The target is a KH domain of human vigilin.

Target sequence: DHRVHARIIGARGKAIRKIMDEFKVDIRFPQSGAPDPNCVTVTGLPENVEEAIDHILNLEEEYLADVVDSEALQV

Starting nanobody, numbered sequentially along the chain: EVQLVESGGGLVQPGGSLRLSCAASGFTSSDDTMSWVRQAPGKGLEWIGVISLLGMTFYNPSLKSLVTISRDNSKNTLYLQMNSLRAEDTATYYCARGHSLREFRRRGRDEIWGQGTTVTVSS

This is the structural model for those sequences.
Amino acid sequence: DHRVHARIIGARGKAIRKIMDEFKVDIRFPQSGAPDPNCVTVTGLPENVEEAIDHILNLEEEYLADVVDSEALQV
Amino acid sequence: EVQLVESGGGLVQPGGSLRLSCAASGFTSSDDTMSWVRQAPGKGLEWIGVISLLGMTFYNPSLKSLVTISRDNSKNTLYLQMNSLRAEDTATYYCARGHSLREFRRRGRDEIWGQGTTVTVSS
């Protein structure tokens, strides 16, 4: 289980950096133990921010699918 | 039948606060990404923010300090808390299922939008 979470975090981190570069935005996830652990900050030109957020949400859906697939492959 | 009903709009003074509600029926709103958008008179749609499947919130940077999105799954209801309101925040506010305003505009999926609740910020 910890290995599955580490893989998802790692893949998510690489994809996030790619989004920041491609869409020219800054993306800041809340730190562990932050007072507001749910708010993700995206800054940049408005059109780029909208596209970046859409891409991030699509990645979240992929990560959820990967978690389910990994658990299904567990024997 | 899938339905979204916004409420809580009204007249508020500049600098004031208001909480809007979006009651969902016919589906479990926590199973979907949910958005708040608004439309000022004579203008196009402007997204406010989204709440993701995992509960993460993303906001339009120009509105980030003024708004907070939350969800009460026991009531199947989405909320928009607005603070420090200005006259330019006068608009009809809609909740919507999904996370892409471009897709919503192009597809015209009106059954996923509520009818809106109007906020007027005026002294």

All structures and binding outcomes described here are computed, not measured.

## Variant 1: V50R/T57F/H99A

V50R/T57F/H99A is predicted to leave the nanobody binding far less tightly. In the starting design, V50 of CDR2 and H99 of CDR3 rest against target L57, and H99 hydrogen-bonds to target D54. The backbone of binder T57, also in CDR2, pairs with that of target N38 and V40. The variant cannot be placed reliably. A long, charged arginine may suit the hydrophobic surface at target L57 poorly, but no single replacement can be blamed. The starting design remains the parent sequence.

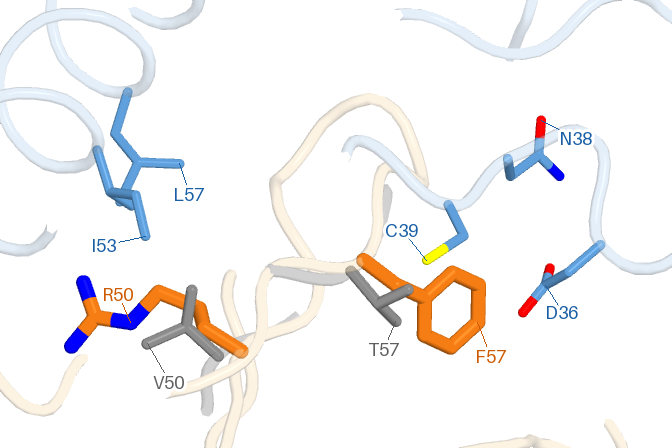
T57F and V50R near target N38, C39, I53 and L57, with old side chains in gray, new ones in orange and target residues in blue. These views use one predicted model apiece and draw its polar contacts as dashes; the description keeps to bonds found in a majority of the models.

## Variant 2: S52L/G55H/H99I

The S52L/G55H/H99I variant is expected to show much weaker binding than the parent sequence. Binder S52 in CDR2 hydrogen-bonds to target E60, H99 does the same with target D54, and G55 grazes target N38. Leucine and isoleucine side chains cannot form such bonds, which may contribute, but the variant has no dependable pose in which to check this. It is dropped.

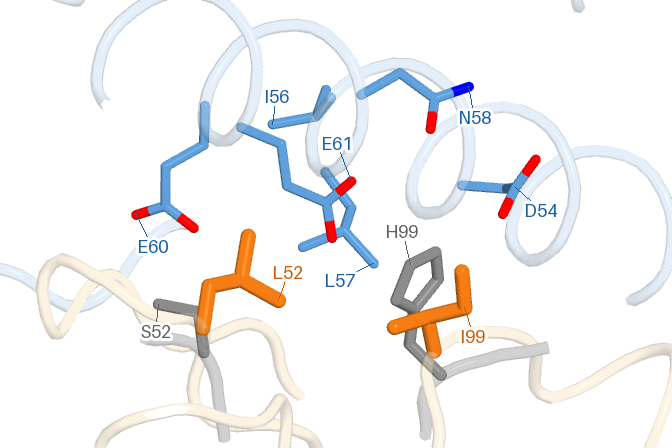
H99I and S52L beside target D54, L57, N58, E60 and E61.

## Variant 3: H99Q

In terms of predicted binding, H99Q is neither a gain nor a loss. Glutamine keeps the histidine's packing against target L57 and hydrogen-bonds to target N58 and E61 instead of D54, which binder S100 picks up. Meanwhile, binder E103 comes close to the like-charged target D54, and binder V50 and K64 lose packing. These changes appear to offset one another, and H99 stays.

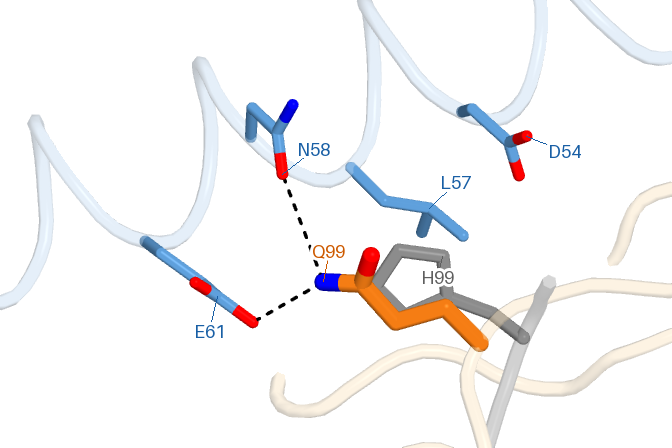
H99Q among target D54, L57, N58 and E61.

## Variant 4: M56L/T57I/S100T

Relative to the parent sequence, M56L/T57I/S100T makes the nanobody a slightly better predicted binder. In CDR2, L56 keeps the methionine's contacts with target F29 and V40 and also reaches target H5. Binder I57 preserves the backbone pairing with target N38 and V40 and adds packing on N38. Like threonine, isoleucine is β-branched, a shape suited to an extended backbone.

In CDR3, S100 only brushes target D54, and T100 has no lasting contact. Elsewhere, binder R109 gains a salt bridge to target E61, while binder F58 and K64 lose some packing. The credit cannot be divided, and all three replacements enter the parent sequence.

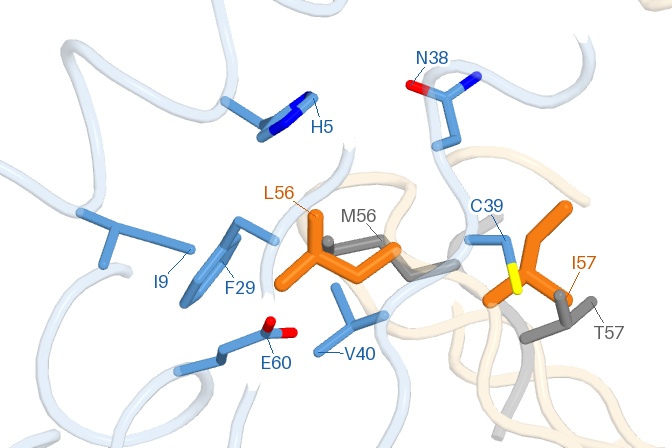
M56L and T57I with target H5, F29, N38, C39 and V40.

## Variant 5: L53R

L53R is predicted to leave the nanobody binding about as tightly as before. Binder L53, in CDR2, lies against target E61 and L64, and its backbone hydrogen-bonds to target E60. Arginine still reaches L64 and forms a salt bridge with E61, but the backbone bond disappears, as does the bridge from binder R109 to E61. One charge pair seems simply to displace another, so the leucine is retained.

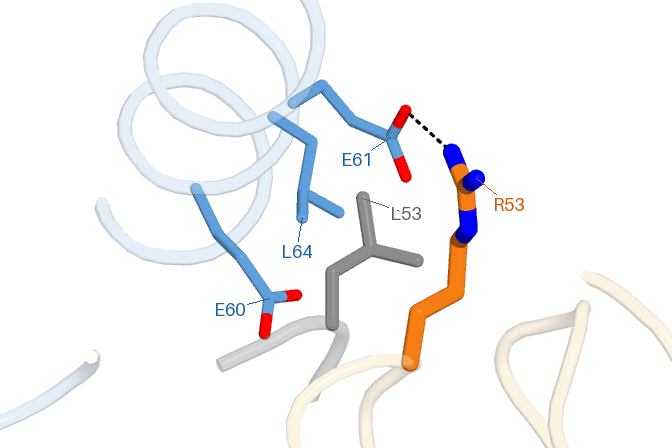
L53R next to target E60, E61 and L64.

## Variant 6: L53R/L56R/F104Y

The L53R/L56R/F104Y variant is expected to bind far more weakly than the parent sequence, and is set aside. No convincing bound arrangement emerges. L53R alone is tolerated, and F104 in CDR3 has no stable target contact, so suspicion falls on L56R, which puts a charge where leucine packs against target H5, F29 and V40. This is an inference, since L56R is not isolated.

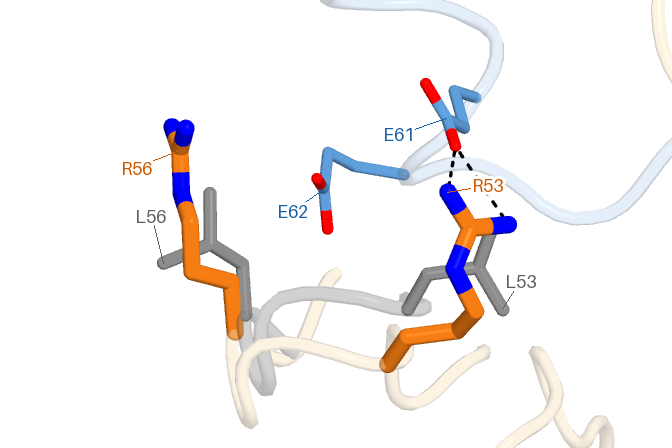
L56R and L53R with target E61 and E62, the old binder laid onto the new pose.

## Variant 7: F104R

For computed binding, F104R is neither a step forward nor a step back. Neither side chain engages the target steadily. Binder R102 gains a salt bridge to target E50, while binder R109 loses its bridge to target E61 and binder L54 loses its backbone bond to target E60. An extra positive charge without a partner apparently adds little, even with an acidic site, and the replacement is not kept.

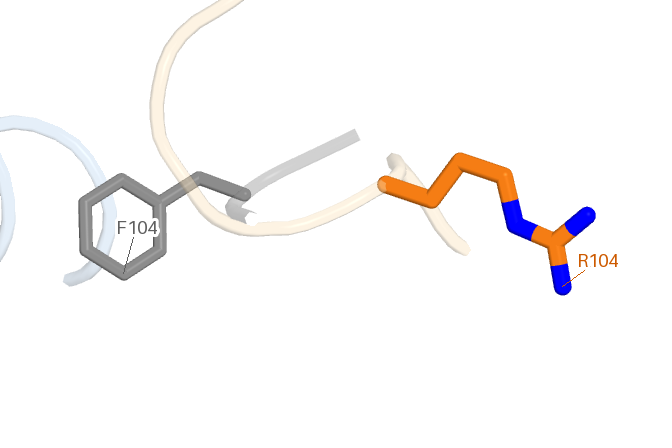
F104R with the old binder laid onto the new pose and no target residue near enough to draw.

## Variant 8: G55S/L56H/F58W

Compared with the parent sequence, G55S/L56H/F58W gives a much poorer predicted binder. In the parent, F58 of CDR2 sits among target V40, V42, I53 and I56, a hydrophobic patch spanning loop, strand and helix. Binder L56 covers neighboring target H5, F29 and V40, and G55 skims target N38. Adding polarity at 56 and bulk at 58 could disrupt this fit, and losing glycine could strain the loop. The variant's placement is too uncertain to tell, and it is discarded.

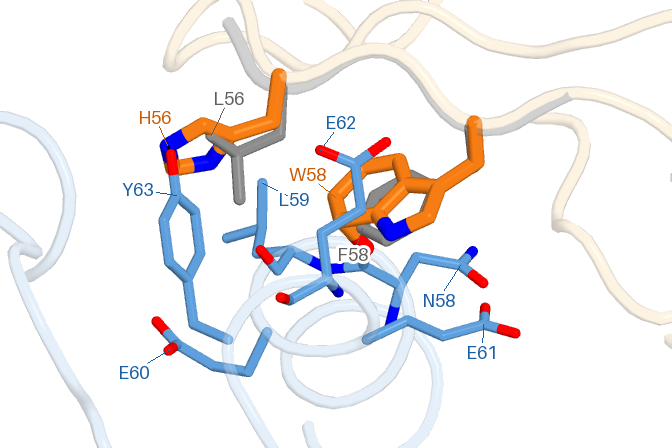
F58W and L56H with target N58 through Y63, the old binder superimposed on the new pose.

## Variant 9: L54N

In the model, L54N leaves binding about as tight as the parent's. Binder L54, in CDR2, packs against target I8, E60 and L64 and bonds to E60 through its backbone. Asparagine touches target A6 and E60 and still hydrogen-bonds to E60. Binder L53 loses its hold on target L64, but CDR3 gains packing on target D54 and N58, which may compensate for the reduced hydrophobic contact. The parent sequence is unchanged.

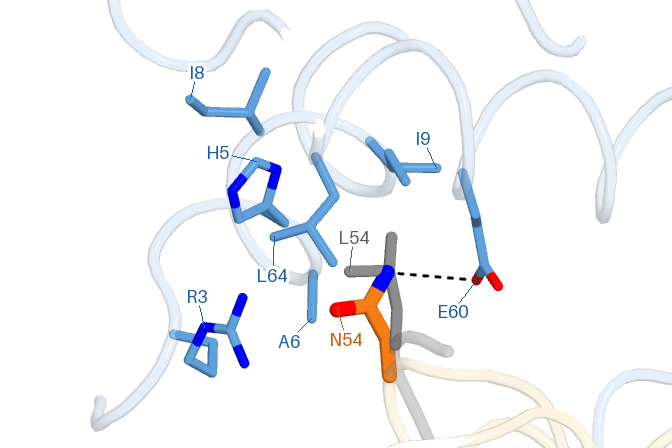
L54N near target A6, I8, E60 and L64.

## Variant 10: L56H/I57L/F58I

The L56H/I57L/F58I variant is predicted to show far weaker binding than the parent sequence. It alters the whole CDR2 segment that pairs with target N38 and V40 and covers the adjacent hydrophobic patch, and no trustworthy pose results. Position 56 becomes more polar, 57 loses its β-branch and 58 loses its aromatic ring. L56H also appears in variant 8, but both variants change F58 too, so the effects cannot be separated. None is carried forward.

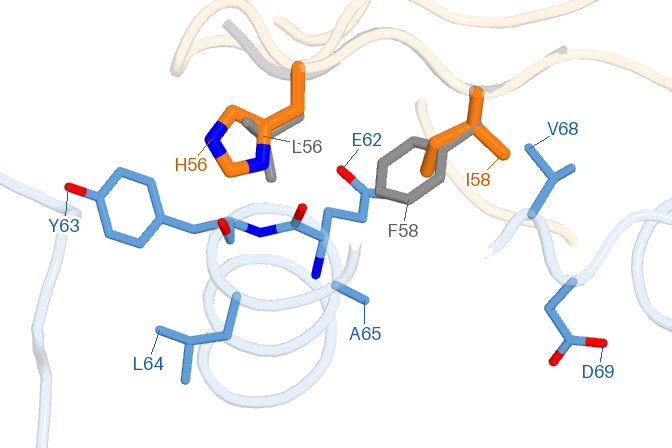
L56H and F58I with target E62, Y63, L64, A65, V68 and D69, the old binder laid onto the new pose.

## Variant 11: T33V/H99R/F104L

In terms of modelled binding, T33V/H99R/F104L is level with the parent sequence. Position 33 in CDR1 trades a faint contact with target L57 for one with target E61. Binder R99 exchanges the histidine's packing on L57 for a salt bridge to E61, while binder R109 and L53 lose their contacts with that glutamate. Position 104 still has no regular partner, although binder R105 gains a bridge to target E50. The gains and losses seem to balance, and the parent stays.

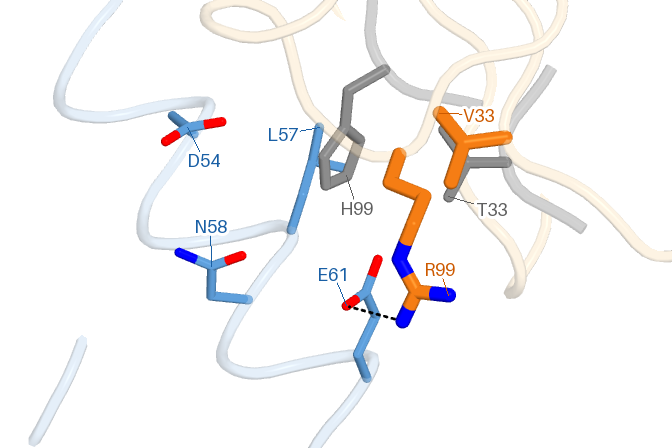
H99R and T33V with target D54, L57, N58 and E61.

## Variant 12: V50Y

Relative to the parent sequence, V50Y is predicted to make the nanobody a poorer binder. Valine only just reaches target I53 and L57, whereas tyrosine packs against both. Some other contacts are added, but binder F58 loses target V42, binder L101 loses target I53, and the backbone bond from binder L53 to target E60 breaks. The large ring probably makes its own contacts at the expense of the surrounding fit. V50 is retained.

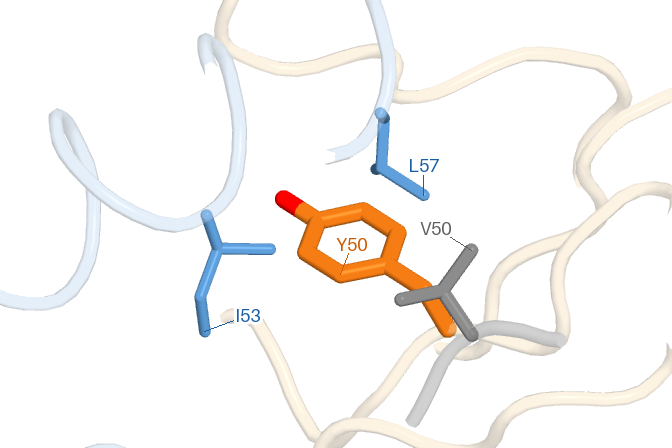
V50Y beside target I53 and L57.

## Variant 13: L56W/F58W/F104M

L56W/F58W/F104M probably leaves the nanobody binding less tightly, though this prediction is uncertain. Binder W56 keeps target F29 and V40 and trades target H5 for I8, P30 and N38. Binder W58 adds target I27 to the phenylalanine's contacts, and M104, like F104, makes no sustained contact. However, binder L53 and L54 both lose their backbone bonds to target E60. As with V50Y, extra bulk may shift CDR2 away from these bonds. The variant is not adopted.

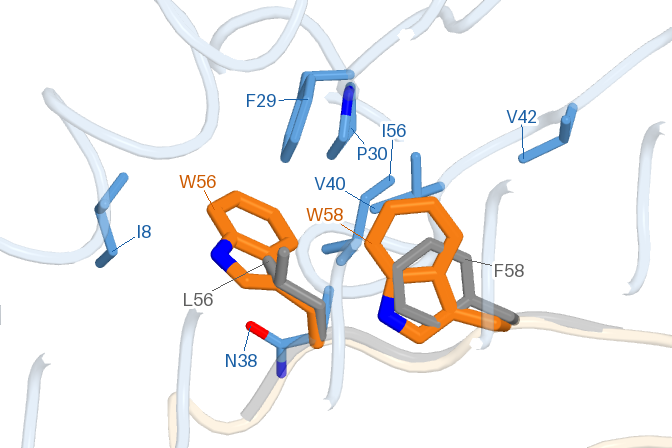
F58W and L56W among target I8, F29, P30, N38, V40, V42 and I56.

## Variant 14: F104L

The F104L variant is expected to show stronger binding than the parent sequence. Neither phenylalanine nor leucine contacts the target consistently. Binder R105 gains a salt bridge to target E50, and binder R109 loses its bridge to target E61, suggesting that CDR3 settles differently. The same exchange accompanies F104L in variant 11 without a net gain, so the contacts do not fully explain the result; T33V or H99R may cancel the benefit there. F104L joins the parent sequence.

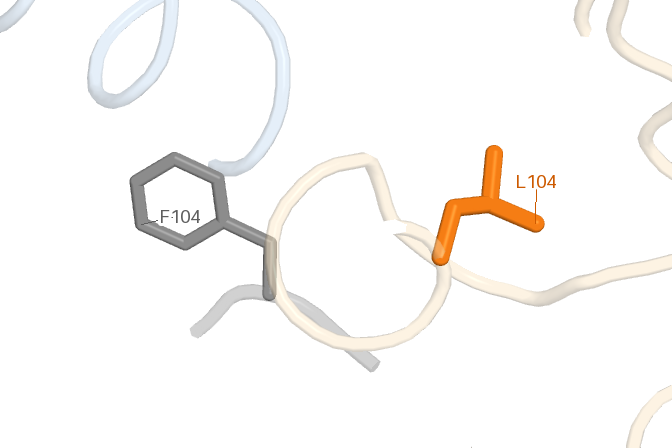
F104L with the old binder superimposed on the new pose and no target residue within drawing range.

## Variant 15: E111V

In predicted binding, E111V is a slight improvement over the parent sequence. This CDR3 position has no persistent target contact before or after, and the other contacts offer no explanation. Removing a negative charge may ease long-range repulsion from the acidic target helix, or valine may affect the loop's shape. E111V is carried forward.

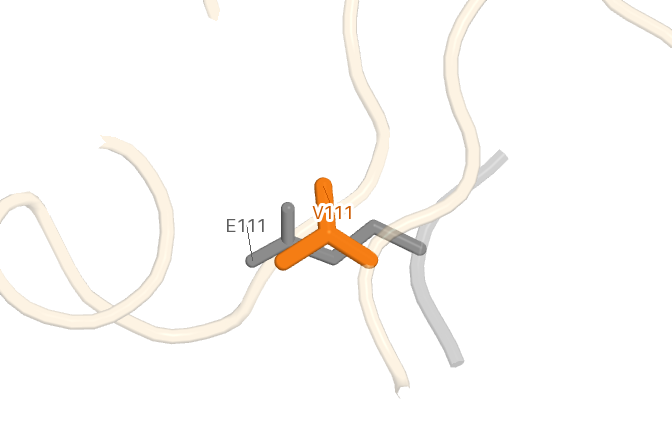
E111V, with no target residue close enough to be shown.

## Variant 16: L53I/L54N/G55Q

Against the parent sequence, L53I/L54N/G55Q yields a poorer binder in the calculations. Binder I53 still packs against target E61 and L64 but lacks the backbone bond to target E60. Binder N54 also lacks its bond to E60 and gives up the leucine's contacts with target V4, I8 and L64. Binder Q55, like glycine, merely grazes target N38. Farther away, framework W47 lets go of target E50.

Since L54N alone is tolerated in an earlier parent, the likelier cause is a neighboring replacement or the combination reshaping this turn. The variant is dropped.

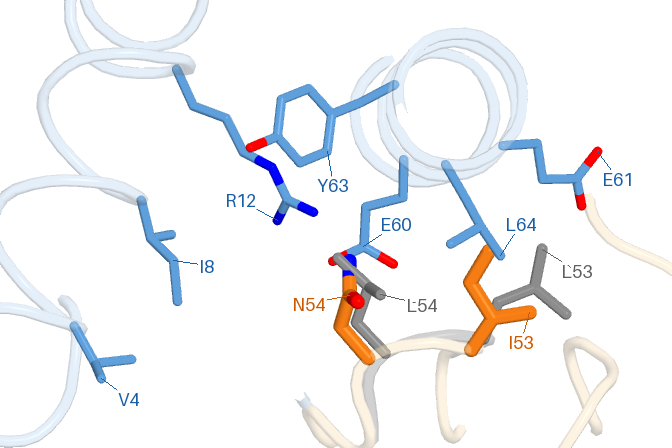
L54N and L53I near target V4, I8, E60, E61 and L64.

## Variant 17: H99F

H99F is predicted to leave the nanobody binding about as tightly as the parent sequence. Here the histidine hydrogen-bonds to target N58 and E61. Phenylalanine packs against the same residues, while binder T33 loses contact with target L57. Together with H99Q, this suggests that position 99 does not depend on any particular hydrogen bond. The histidine stays.

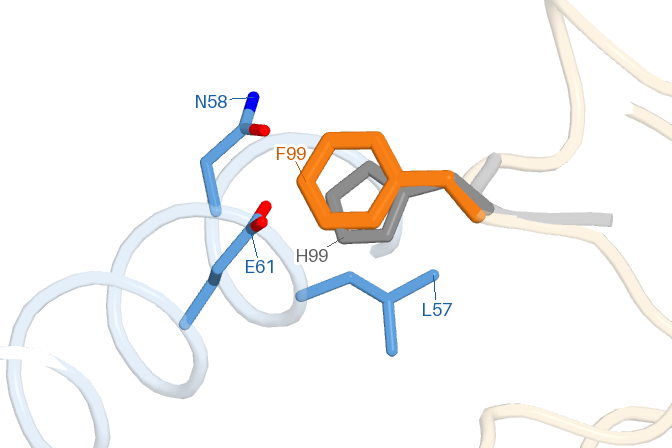
H99F with target L57, N58 and E61.

## The resulting design

The best design carries M56L/T57I/S100T/F104L/E111V. It is predicted to bind far better than the starting nanobody, with moderate confidence in the modelled interface.

Final sequence: EVQLVESGGGLVQPGGSLRLSCAASGFTSSDDTMSWVRQAPGKGLEWIGVISLLGLIFYNPSLKSLVTISRDNSKNTLYLQMNSLRAEDTATYYCARGHTLRELRRRGRDVIWGQGTTVTVSS

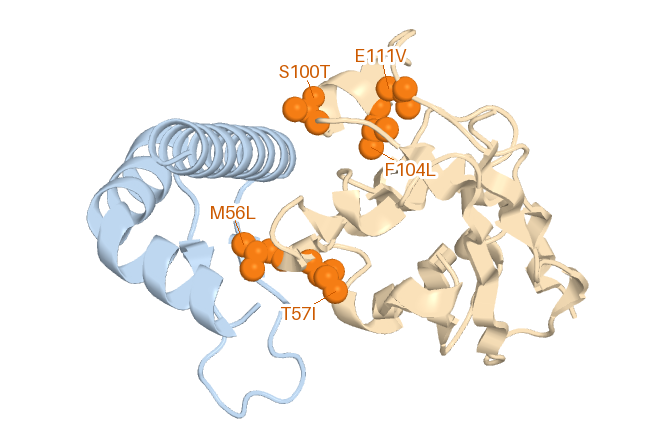
The whole final complex, with the target in pale blue, the binder in pale orange and side chains that differ from the start as orange spheres.

## What this target wants

The predictions favor an interface built around CDR2. Binder F58 fills the patch formed by target V40, V42, I53 and I56, supported by a medium-sized hydrophobic residue at binder position 56. Threonine or isoleucine at 57 maintains the backbone pairing with target N38 and V40. Binder S52 and the backbones of L53 and L54 hold target E60, while those leucines cover target L64. Framework W47 adds a hydrogen bond to target E50 and packing on target I53.

In CDR3, the predictions favor complementing the acidic helix: binder R102 and R105 pair with target E51 and E50, and the backbones of binder L101 and R102 bond to target D54. Leucine at 104 and, slightly, valine at 111 help without steady contact. Position 99 accepts varied side chains, but additional arginines at 53, 99 or 104 bring no predicted gain in the variants tried.

The predictions argue against tyrosine at binder position 50 and, less certainly, paired tryptophans at 56 and 58. Variants that put a polar or charged residue at 56, or replace S52, G55 or F58, also fare worse, although that evidence comes only from combined replacements. Overall, the models favor preserving the fit of CDR2 over enlarging its side chains to reach more of the target.